The nanobody covered a largely hydrophobic surface of a bacterial isochorismatase family protein, formed by β-strands, adjoining loops and a helix near the end of the chain. Structures and all effects on binding came from a structure prediction model's assessment of the interface, and none was measured.

Target sequence: MHEHWSASGFANTDLDFLLKQHHVSRVVLIGMRANTCIETTARFAQELGYHVTLIKDAIAAFRPEEMQATFELNAPTYAHAILTGEEFISGLPHAATSP

Starting nanobody: EVQLQASGGGLVQAGGSLRLSCAASGRTDSIFIAAWFRQAPGKEREFVTAILWAGGAKSYTDSVKGRFTISRDNAKNTVYLEMNSLKPEDTAVYYCATASVYDGVYVTAGPYDFYWGQGTQVTVSS

Predicted complex (target, then binder):
């Protein structure tokens, strides 16, 4: 619910610092709004060196046109992967089997 | 942040059923994924199933598909594992785990991405 206060989760926050301290190199984005806060956060993450994944059925906008603009036009320019939740969660066994 | 309480394990005969529960408390408003893992004696902990909190997408390891069902109750912040047609090979300690969003960003999957509950023993006798 981070939609009207800042366009990016990284801007003027310590998120990048915290993620790098935990050796995080991949970010996965969900929430709203697709063409504003999600897109801006994703573009910041790309510029900061993260692998960016969007989960398209866990991302929303107010209008269908906003969803189309995001996933058909904009997201392919900044997202390294655009997955459904099912596709994403099917990949977890390889990543999560060794604590 | 998140505290997990798993329950429902026990001894059951092959072909039987059990239902495990995992209640989450603390910072439950940020849960992104809930998952079940299991560890048999002398073996590595292995993935069993997971559910994406938003939208409810599910994944199962091949050996349990069609026999196990994961579900969640958002109002109770609880995830369930319904285990049917149990086999002796299912004998293990079962762990629940959650991954949380961090300001709308899920950090990558790895050992640091899950908060682990205490396990509950499931024993399937032949």
């Amino acid at each position: 619910m981070h939609e009207h206060w800042s366009a990016s989760g990284f801007a003027n926050t310590d998120l990048d610092f915290l993620l790098k301290q935990h050796h995080v190199s991949r970010v996965v984005l969900i929430g709203m709004r697709a063409n504003t806060c999600i897109e801006t956060t994703a573009r910041f993450a790309q510029e900061l060196g993260y692998h960016v994944t969007l989960i398209k059925d866990a991302i929303a906008a107010f209008r269908p046109e906003e969803m189309q603009a995001t996933f058909e036009l904009n997201a392919p320019t900044y997202a390294h992967a655009i997955l459904t939740g099912e596709e994403f969660i099917s990949g977890l066994p390889h990543a999560a089997t060794s604590p | 942040e998140v505290q997990l309480q798993a329950s429902g394990g026990g001894l059951v005969q092959a072909g039987g059923s059990l239902r495990l529960s995992c209640a989450a408390s603390g910072r439950t408003d940020s849960i992104f994924i809930a998952a079940w893992f299991r560890q048999a004696p002398g073996k590595e902990r292995e993935f069993v199933t997971a559910i994406l909190w938003a939208g409810g997408a599910k994944s199962y390891t091949d050996s349990v598909k069609g026999r196990f069902t994961i579900s969640r109750d958002n109002a109770k912040n609880t995830v369930y594992l319904e285990m049917n047609s149990l086999k002796p090979e299912d004998t293990a300690v079962y762990y629940c785990a959650t991954a949380s969003v961090y300001d709308g960003v899920y950090v990558t999957a790895g050992p640091y991405d899950f908060y682990w509950g205490q396990g509950t023993q499931v024993t399937v006798s032949s």

Numbering runs sequentially along each chain, without an antibody scheme. At the outset, the nanobody's CDR1 lay against target Val28, Ile30, Ile55, Phe88, Ile89 and Leu92, and CDR2 against Gly85 and Ile89. CDR3 reached target Leu15, and the framework met Pro93 and Pro99. Each trial mutated the best nanobody so far, called the parent.

## Trial 1: L52S

L52S shortened a CDR2 leucine that rested on target Gly85 and Ile89. Predicted binding went down, and the model could no longer place the nanobody with confidence. Glycine leaves an open patch on a helix, which leucine can cover but a small, polar serine probably could not.

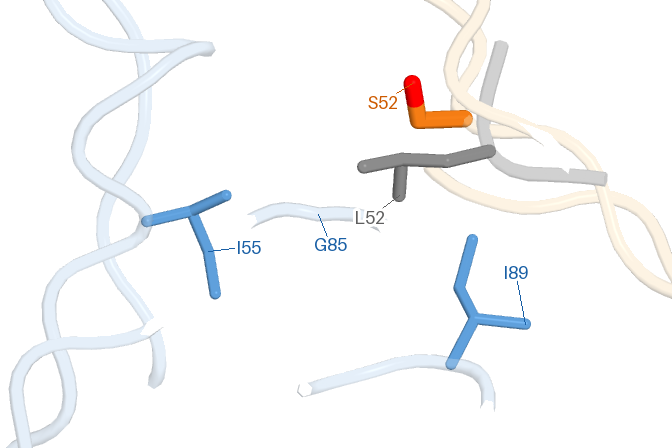
L52S near target Ile55, Gly85 and Ile89, with the old side chain gray, the new one orange and target residues blue. The close-ups each come from a single predicted structure, whose polar contacts are dashed; only those that persist from model to model count as bonds in the text.

## Trial 2: L52F, T108V, Y112F, F114R

L52F put a ring in place of the same leucine, alongside T108V, Y112F and F114R in CDR3. Thr108 had grazed target Arg26, while Tyr112 and Phe114 had no stable contacts. This variant was less likely to bind, by the model, and had no reliable pose. Phenylalanine may have been too bulky against the helix, but any of the mutations could have been responsible.

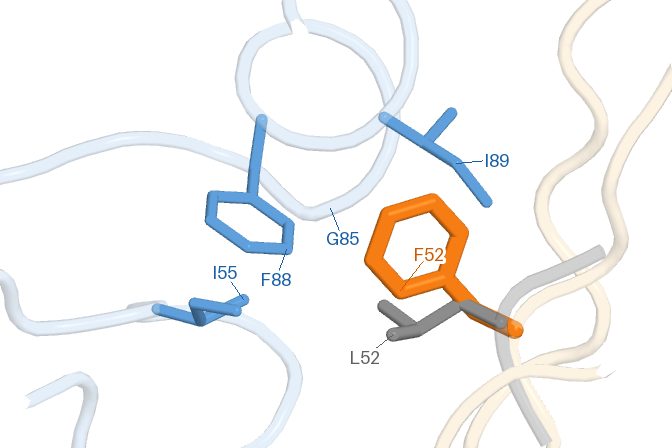
L52F near target Ile55, Gly85, Phe88 and Ile89, with the variant laid onto the parent's pose.

## Trial 3: F32R

F32R replaced the CDR1 ring that nestled among target Val28, Ile30, Ile55 and Phe88. The result was a predicted loss, with no dependable placement of the nanobody. Those target side chains are all nonpolar, so arginine would presumably have buried a charge without a partner.

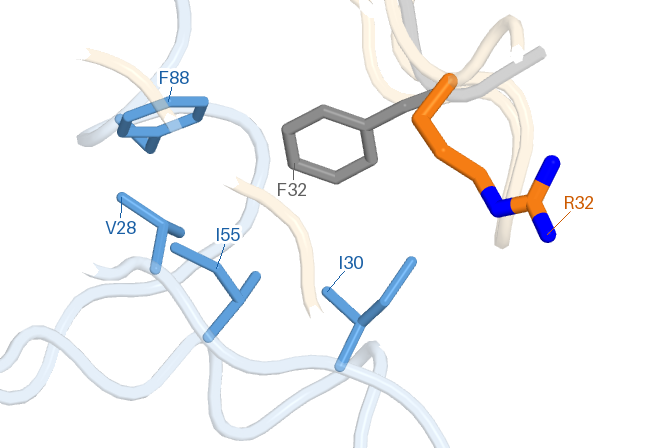
F32R among target Val28, Ile30, Ile55 and Phe88.

## Trial 4: A57V, V105I, P111I

A57V enlarged a CDR2 alanine lying on target Gly85, and V105I and P111I changed CDR3 residues without persistent contacts. Computed binding fell, and the pose became uncertain. A branched valine may have crowded the helix, although its effect was not separated from the others.

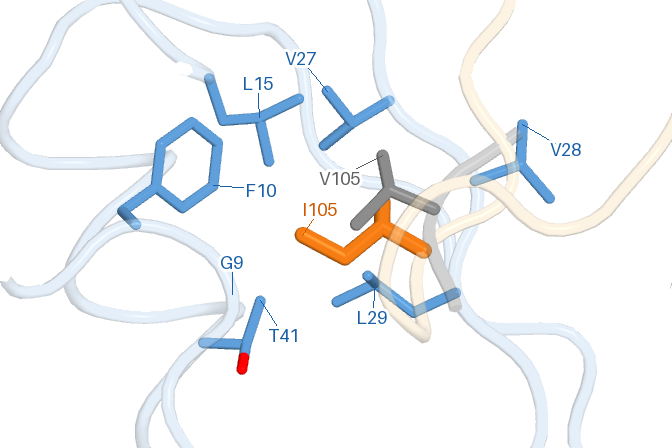
V105I near target Phe10, Leu15, Val27, Leu29 and Thr41.

## Trial 5: L52Q

L52Q exchanged the leucine over target Gly85 and Ile89 for a polar residue of similar size. The model rated binding less likely and found no convincing pose. Together with the serine result, this suggested that the site needed hydrophobic character as well as reach.

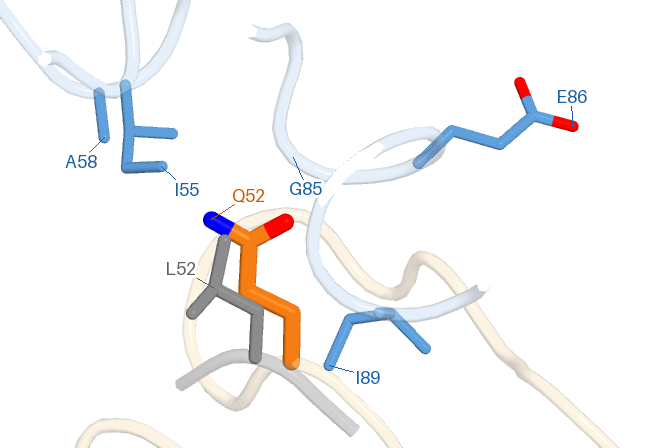
L52Q near target Ile55, Ala58, Gly85, Glu86 and Ile89.

## Trial 6: P111A

P111A removed a CDR3 proline that had no lasting contact with the target. Predicted binding was essentially unchanged, and the parent was retained. Alanine made no stable contact either, so the proline's rigidity seemed dispensable in this pose.

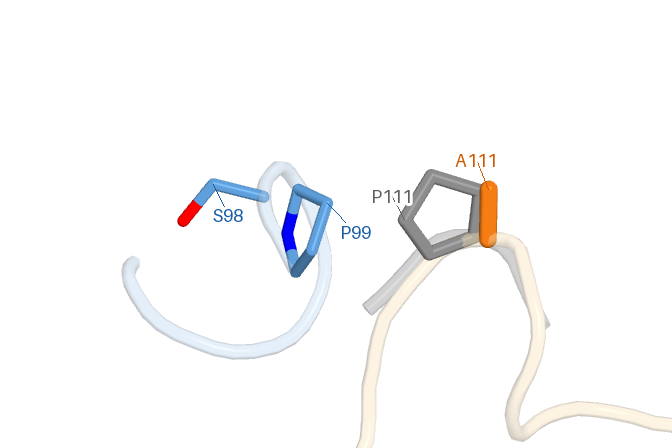
P111A near target Ser98 and Pro99.

## Trial 7: Y106D

Y106D placed an acid in CDR3, where the tyrosine had not engaged the target consistently. Computed binding stayed about level, so the mutation was not kept. The pose shifted, and Asp106 brushed target Ile30, Gly31, Met32, Cys37 and Ile38. The nanobody's Pro111 reached target Val24 and its Tyr112 reached Phe88 and Leu92, while its Phe32 left Ile55. These changes may have offset one another.

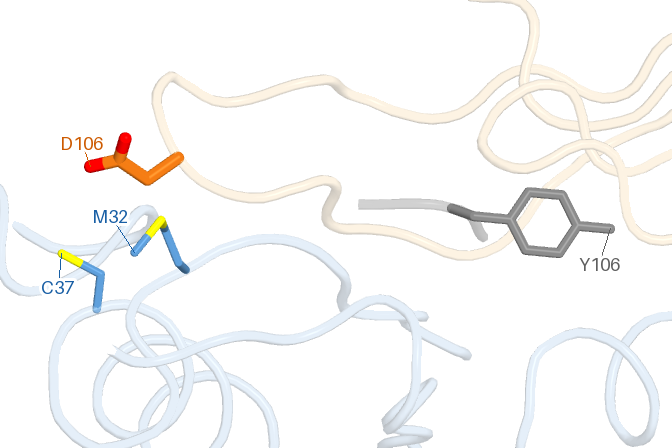
Y106D near target Met32 and Cys37, with the parent laid onto the new pose.

## Trial 8: G104D

G104D added a charged side chain to a CDR3 glycine with no regular target contact. There was no clear predicted gain or loss, and the parent stood. Asp104 only skimmed target Val28, Leu29 and Ile30, whose side chains offered nothing to pair with a carboxylate.

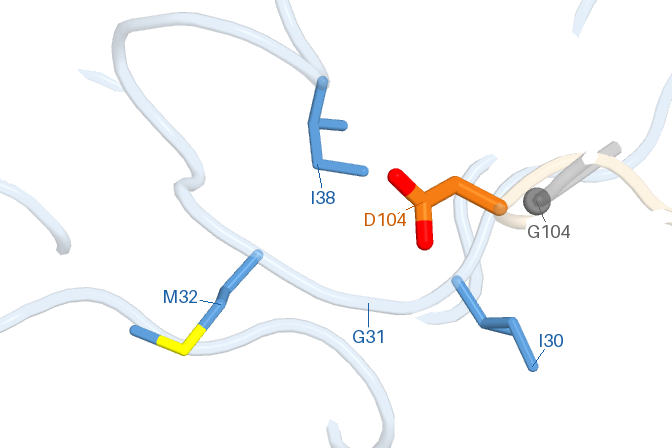
G104D near target Ile30, Gly31, Met32 and Ile38.

## Trial 9: K58H, S59I, G104L, T108W

K58H and S59I altered CDR2, where Lys58 grazed target Glu86 and Ile89, and Ser59 rested on Ile89. In CDR3, G104L replaced the unengaged glycine and T108W the threonine that skimmed target Arg26. The variant was about as likely to bind as the parent, by the model, and was set aside.

Ile59 lay on target Ile89 and Ser90, Trp108 on Phe88 and Leu92, and the nanobody's Val105 on Leu15. His58 and Leu104 made only glancing contacts. The added hydrophobic packing brought no net benefit, for reasons the contacts did not reveal.

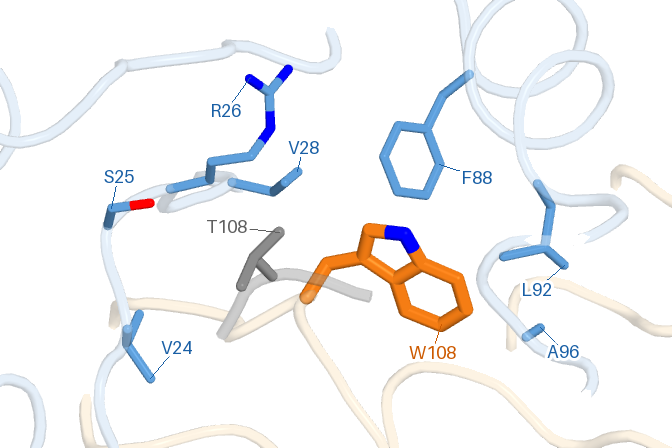
T108W near target Arg26, Val28, Phe88, Leu92 and Ala96.

## Trial 10: Y106T

Y106T substituted a small, β-branched residue for the unengaged CDR3 tyrosine. Predicted binding held steady, and the parent was again retained. In a shifted pose, Thr106 lay against target Val28 and formed a backbone-to-backbone hydrogen bond with it. Threonine suits an extended chain, which may have encouraged this pairing with the target's strand.

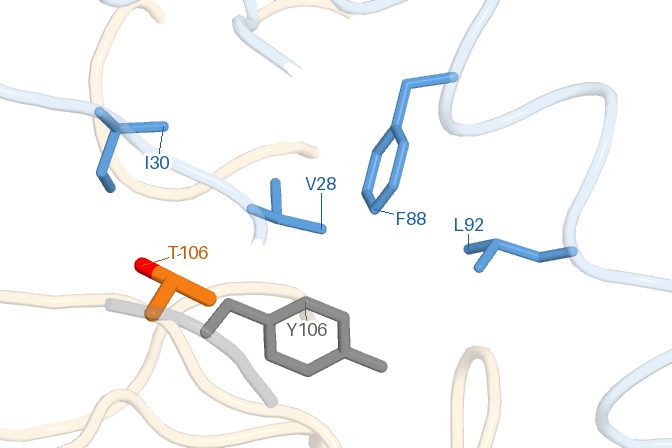
Y106T near target Val28, Ile30, Phe88 and Leu92.

## Trial 11: A109N

A109N introduced an amide at a CDR3 alanine that lacked stable target contacts. Computed binding went up, and this variant became the parent. The pose shifted, with Asn109 hydrogen bonding to the backbone of target His22 and Val24, where a helix gives way to a loop.

The nanobody's Gly104 now paired with the backbone of target Ile30. Its Tyr112 lay on target Phe88 and hydrogen bonded to that residue's backbone, while its Ile33 lost contact with Phe88. Asparagine, unlike alanine, can bond to exposed peptide groups through its side chain, and it probably helped settle CDR3 along the target's strand.

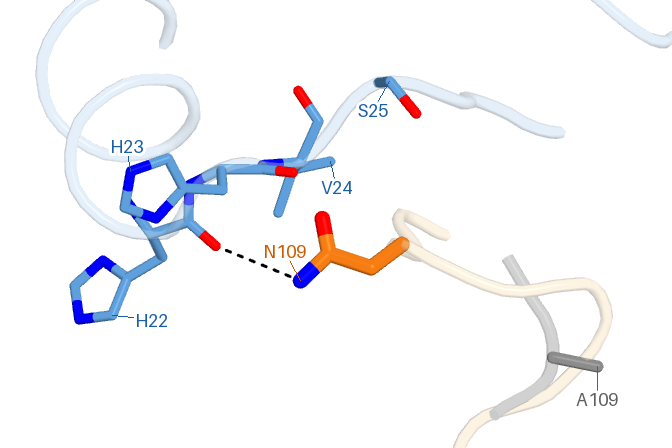
A109N near target His22, His23, Val24 and Ser25, with the earlier nanobody laid onto the new pose.

## Trial 12: Y102D, D103N, V105I, V107A

Y102D, D103N, V105I and V107A all fell in CDR3. In the new parent, Tyr102 and Asp103 had no steady contacts, Val105 sat on target Val27, and Val107 on Leu19 and Val24. The set produced a predicted gain and was carried forward.

Ile105 extended from target Val27 to Leu29 and Thr41, Ala107 kept only Leu19, and Asp102 and Asn103 remained unengaged. Isoleucine plausibly filled the hydrophobic space beside the strand better. It was never tested alone, however, and had been part of the predicted loss in trial 4, before the pose shifted.

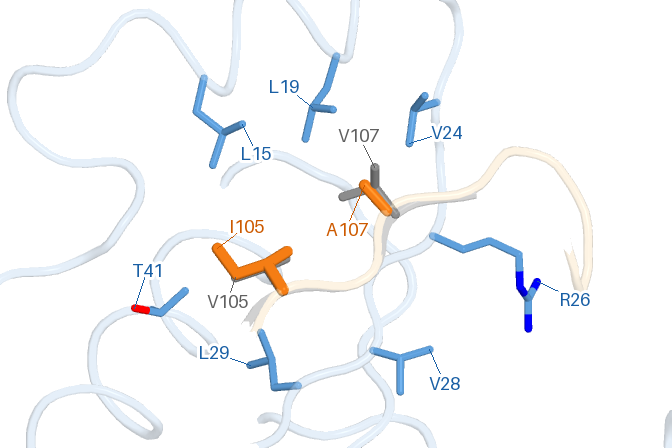
V105I and V107A near target Leu19, Val24, Leu29 and Thr41.

## Trial 13: S59R

S59R lengthened a CDR2 serine that touched target Ile89 and hydrogen bonded to its backbone. By the model, binding became less likely, and the mutation was dropped. Arg59 bonded to the backbone of target Ile89, Ser90 and Leu92, and to His94. However, framework Phe47 traded target Leu92 and Pro93 for His94, and the nanobody's Tyr112 lost its bond to Phe88. The long side chain may have disturbed neighbouring packing that was worth more than its new bonds.

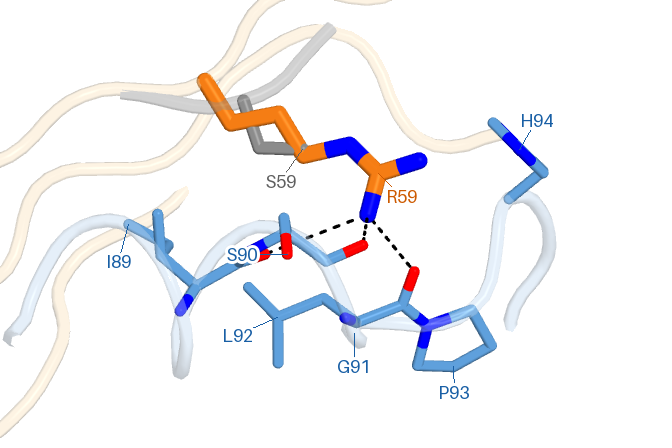
S59R near target Ile89, Ser90, Leu92 and His94.

## Trial 14: A50P

A50P put proline in place of a CDR2 alanine resting on target Ile89. Computed binding declined, so the parent stayed. Pro50 reached target Leu92 as well as Ile89, and some contacts appeared elsewhere. Yet the nanobody's Phe114 left target Leu92, and its Tyr112 lost both Gly91 and the bond to Phe88. Proline lacks a backbone NH and may have strained the nanobody's own strand.

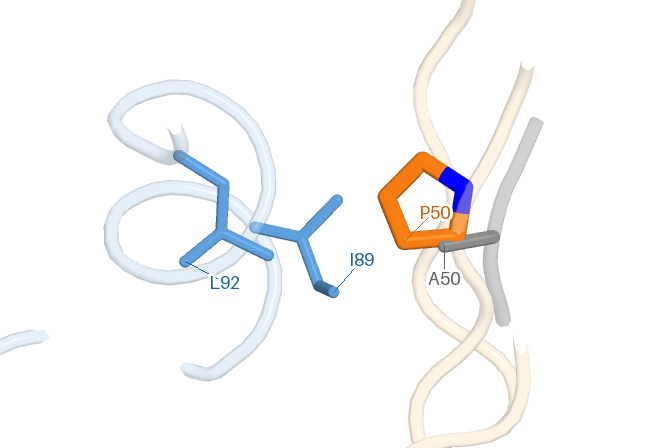
A50P near target Ile89 and Leu92.

## Trial 15: I51T, G104A, A107G, F114Y

I51T changed a CDR2 residue that grazed target Ile89, together with G104A, A107G and F114Y in CDR3. Gly104 had paired with the backbone of target Ile30, Ala107 had rested on Leu19, and Phe114 on Leu92. The predicted loss was large, and no trustworthy pose remained.

No single cause could be assigned. Glycine at 107 removed a hydrophobic contact and may have loosened the loop. A methyl at 104 may have hindered the backbone pairing, although larger residues had been tolerated there before that pairing formed.

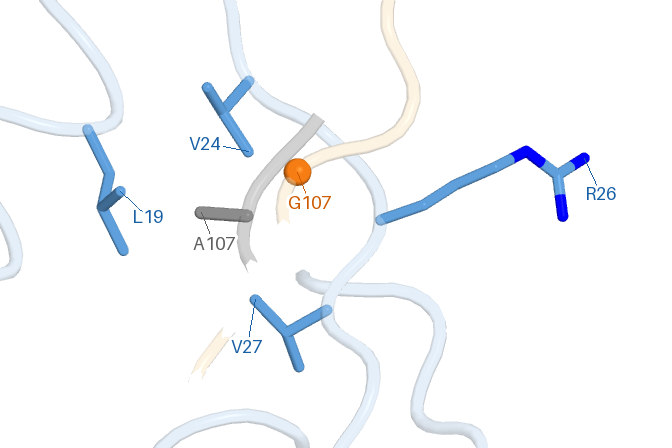
A107G near target Leu19, Val24, Arg26 and Val27.

## Trial 16: G55V

G55V gave a side chain to a CDR2 glycine that had no sustained target contact. The variant was more likely to bind, by the model, and became the parent. Val55 lay against Asp57 and Ala58 in a target loop, while the nanobody's Leu52 gained contacts with target Ile55 and Phe88. Valine probably widened the covered surface and helped seat the leucine beside it.

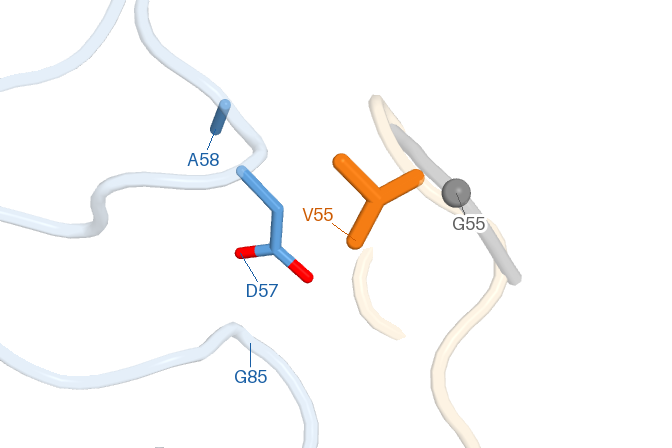
G55V near target Asp57, Ala58 and Gly85.

## Trial 17: Y106F

Y106F removed the hydroxyl from a tyrosine that by now lay on target Val28 and paired with its backbone. Predicted binding dropped, and the parent was kept. Phe106 preserved both interactions, and the nanobody's Leu52 gained target Ile89, but its Tyr112 lost Gly91 and the hydrogen bond to Phe88. The local contacts did not explain the decline.

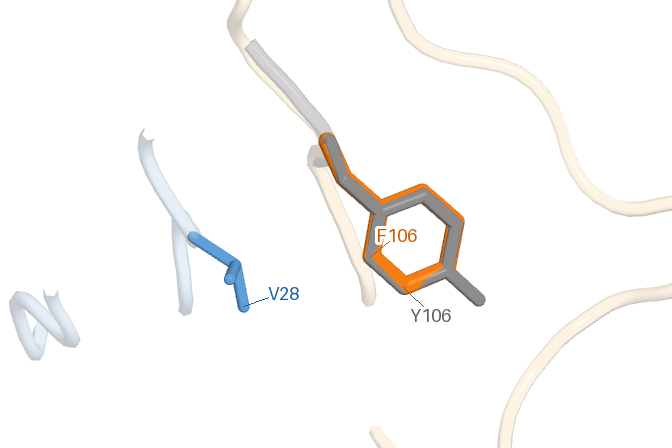
Y106F beside target Val28.

## Trial 18: V101Q, Y106F, F114W

Y106F was tried again, at the tyrosine on target Val28, with V101Q and F114W. Val101 had rested on target Ile30, and Phe114 on Leu92. Computed binding rose, and all three mutations were adopted.

Trp114 gave up target Leu92 and hydrogen bonded to the backbone of Ala96, Gln101 only brushed Ile30, and Phe106 held on to Val28. The nanobody's Tyr112 lost target Phe88 and Gly91, so its bond to Phe88 was evidently dispensable here. Tryptophan's ring NH, which phenylalanine lacks, offered a plausible source of the gain. Y106F alone had given a predicted loss, but the other two mutations were never separated.

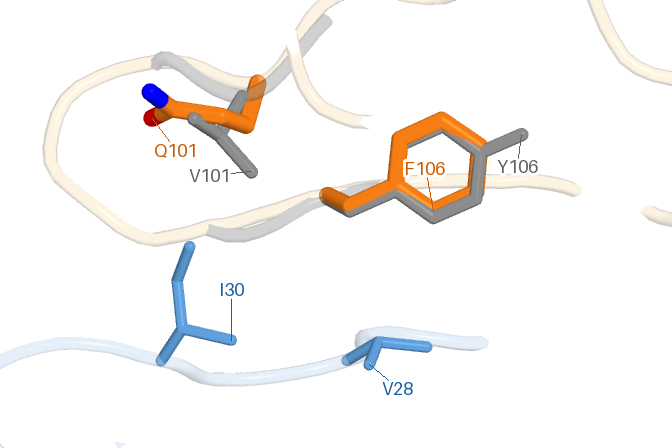
Y106F and V101Q near target Val28 and Ile30.

## The resulting interface

The nanobody from trial 18 was the best overall, with a confidently modelled interface and far better predicted binding than the start. It carried G55V, V101Q, Y102D, D103N, V105I, Y106F, V107A, A109N and F114W.

Final nanobody: EVQLQASGGGLVQAGGSLRLSCAASGRTDSIFIAAWFRQAPGKEREFVTAILWAVGAKSYTDSVKGRFTISRDNAKNTVYLEMNSLKPEDTAVYYCATASQDNGIFATNGPYDWYWGQGTQVTVSS

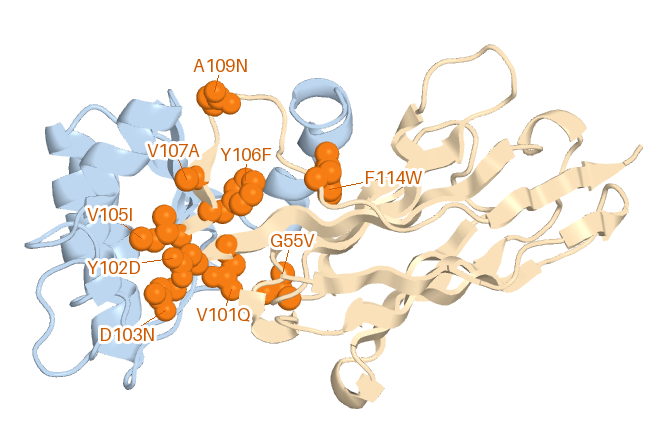
The final complex, with the target pale blue, the nanobody pale orange and side chains that differ from the start as orange spheres.

The predictions favored hydrophobic cover of the target's strands and late helix. Nanobody Phe32 sat among target Val28, Ile30, Ile55 and Phe88, and Leu52 on Ile55, Gly85 and Phe88, with Val55 extending the cover to Asp57 and Ala58. The small nanobody residues Ala57 and Ser59 lay close against the helix, while Ile33, Phe47 and Tyr112 gathered around target Leu92.

They also favored an extended CDR3, with Gly104, Phe106 and Thr108 bonded to the target's backbone at Ile30, Val28 and Ser25–Arg26. Between these, nonpolar Ile105 met target Val27, Leu29 and Thr41, and Ala107 met Leu19. Side-chain hydrogen bond donors accompanied predicted gains at either flank: Trp114 bonded to target Ala96, and Asn109 accompanied the shift in pose, although its own bonds were not among the final steady contacts.

The predictions disfavored arginine at nanobody positions 32 and 59, polar residues at 52, proline at 50 and, on its own, removal of the Tyr106 hydroxyl. Extra contacts were not enough in themselves, and they tended to accompany a predicted loss when existing packing was displaced.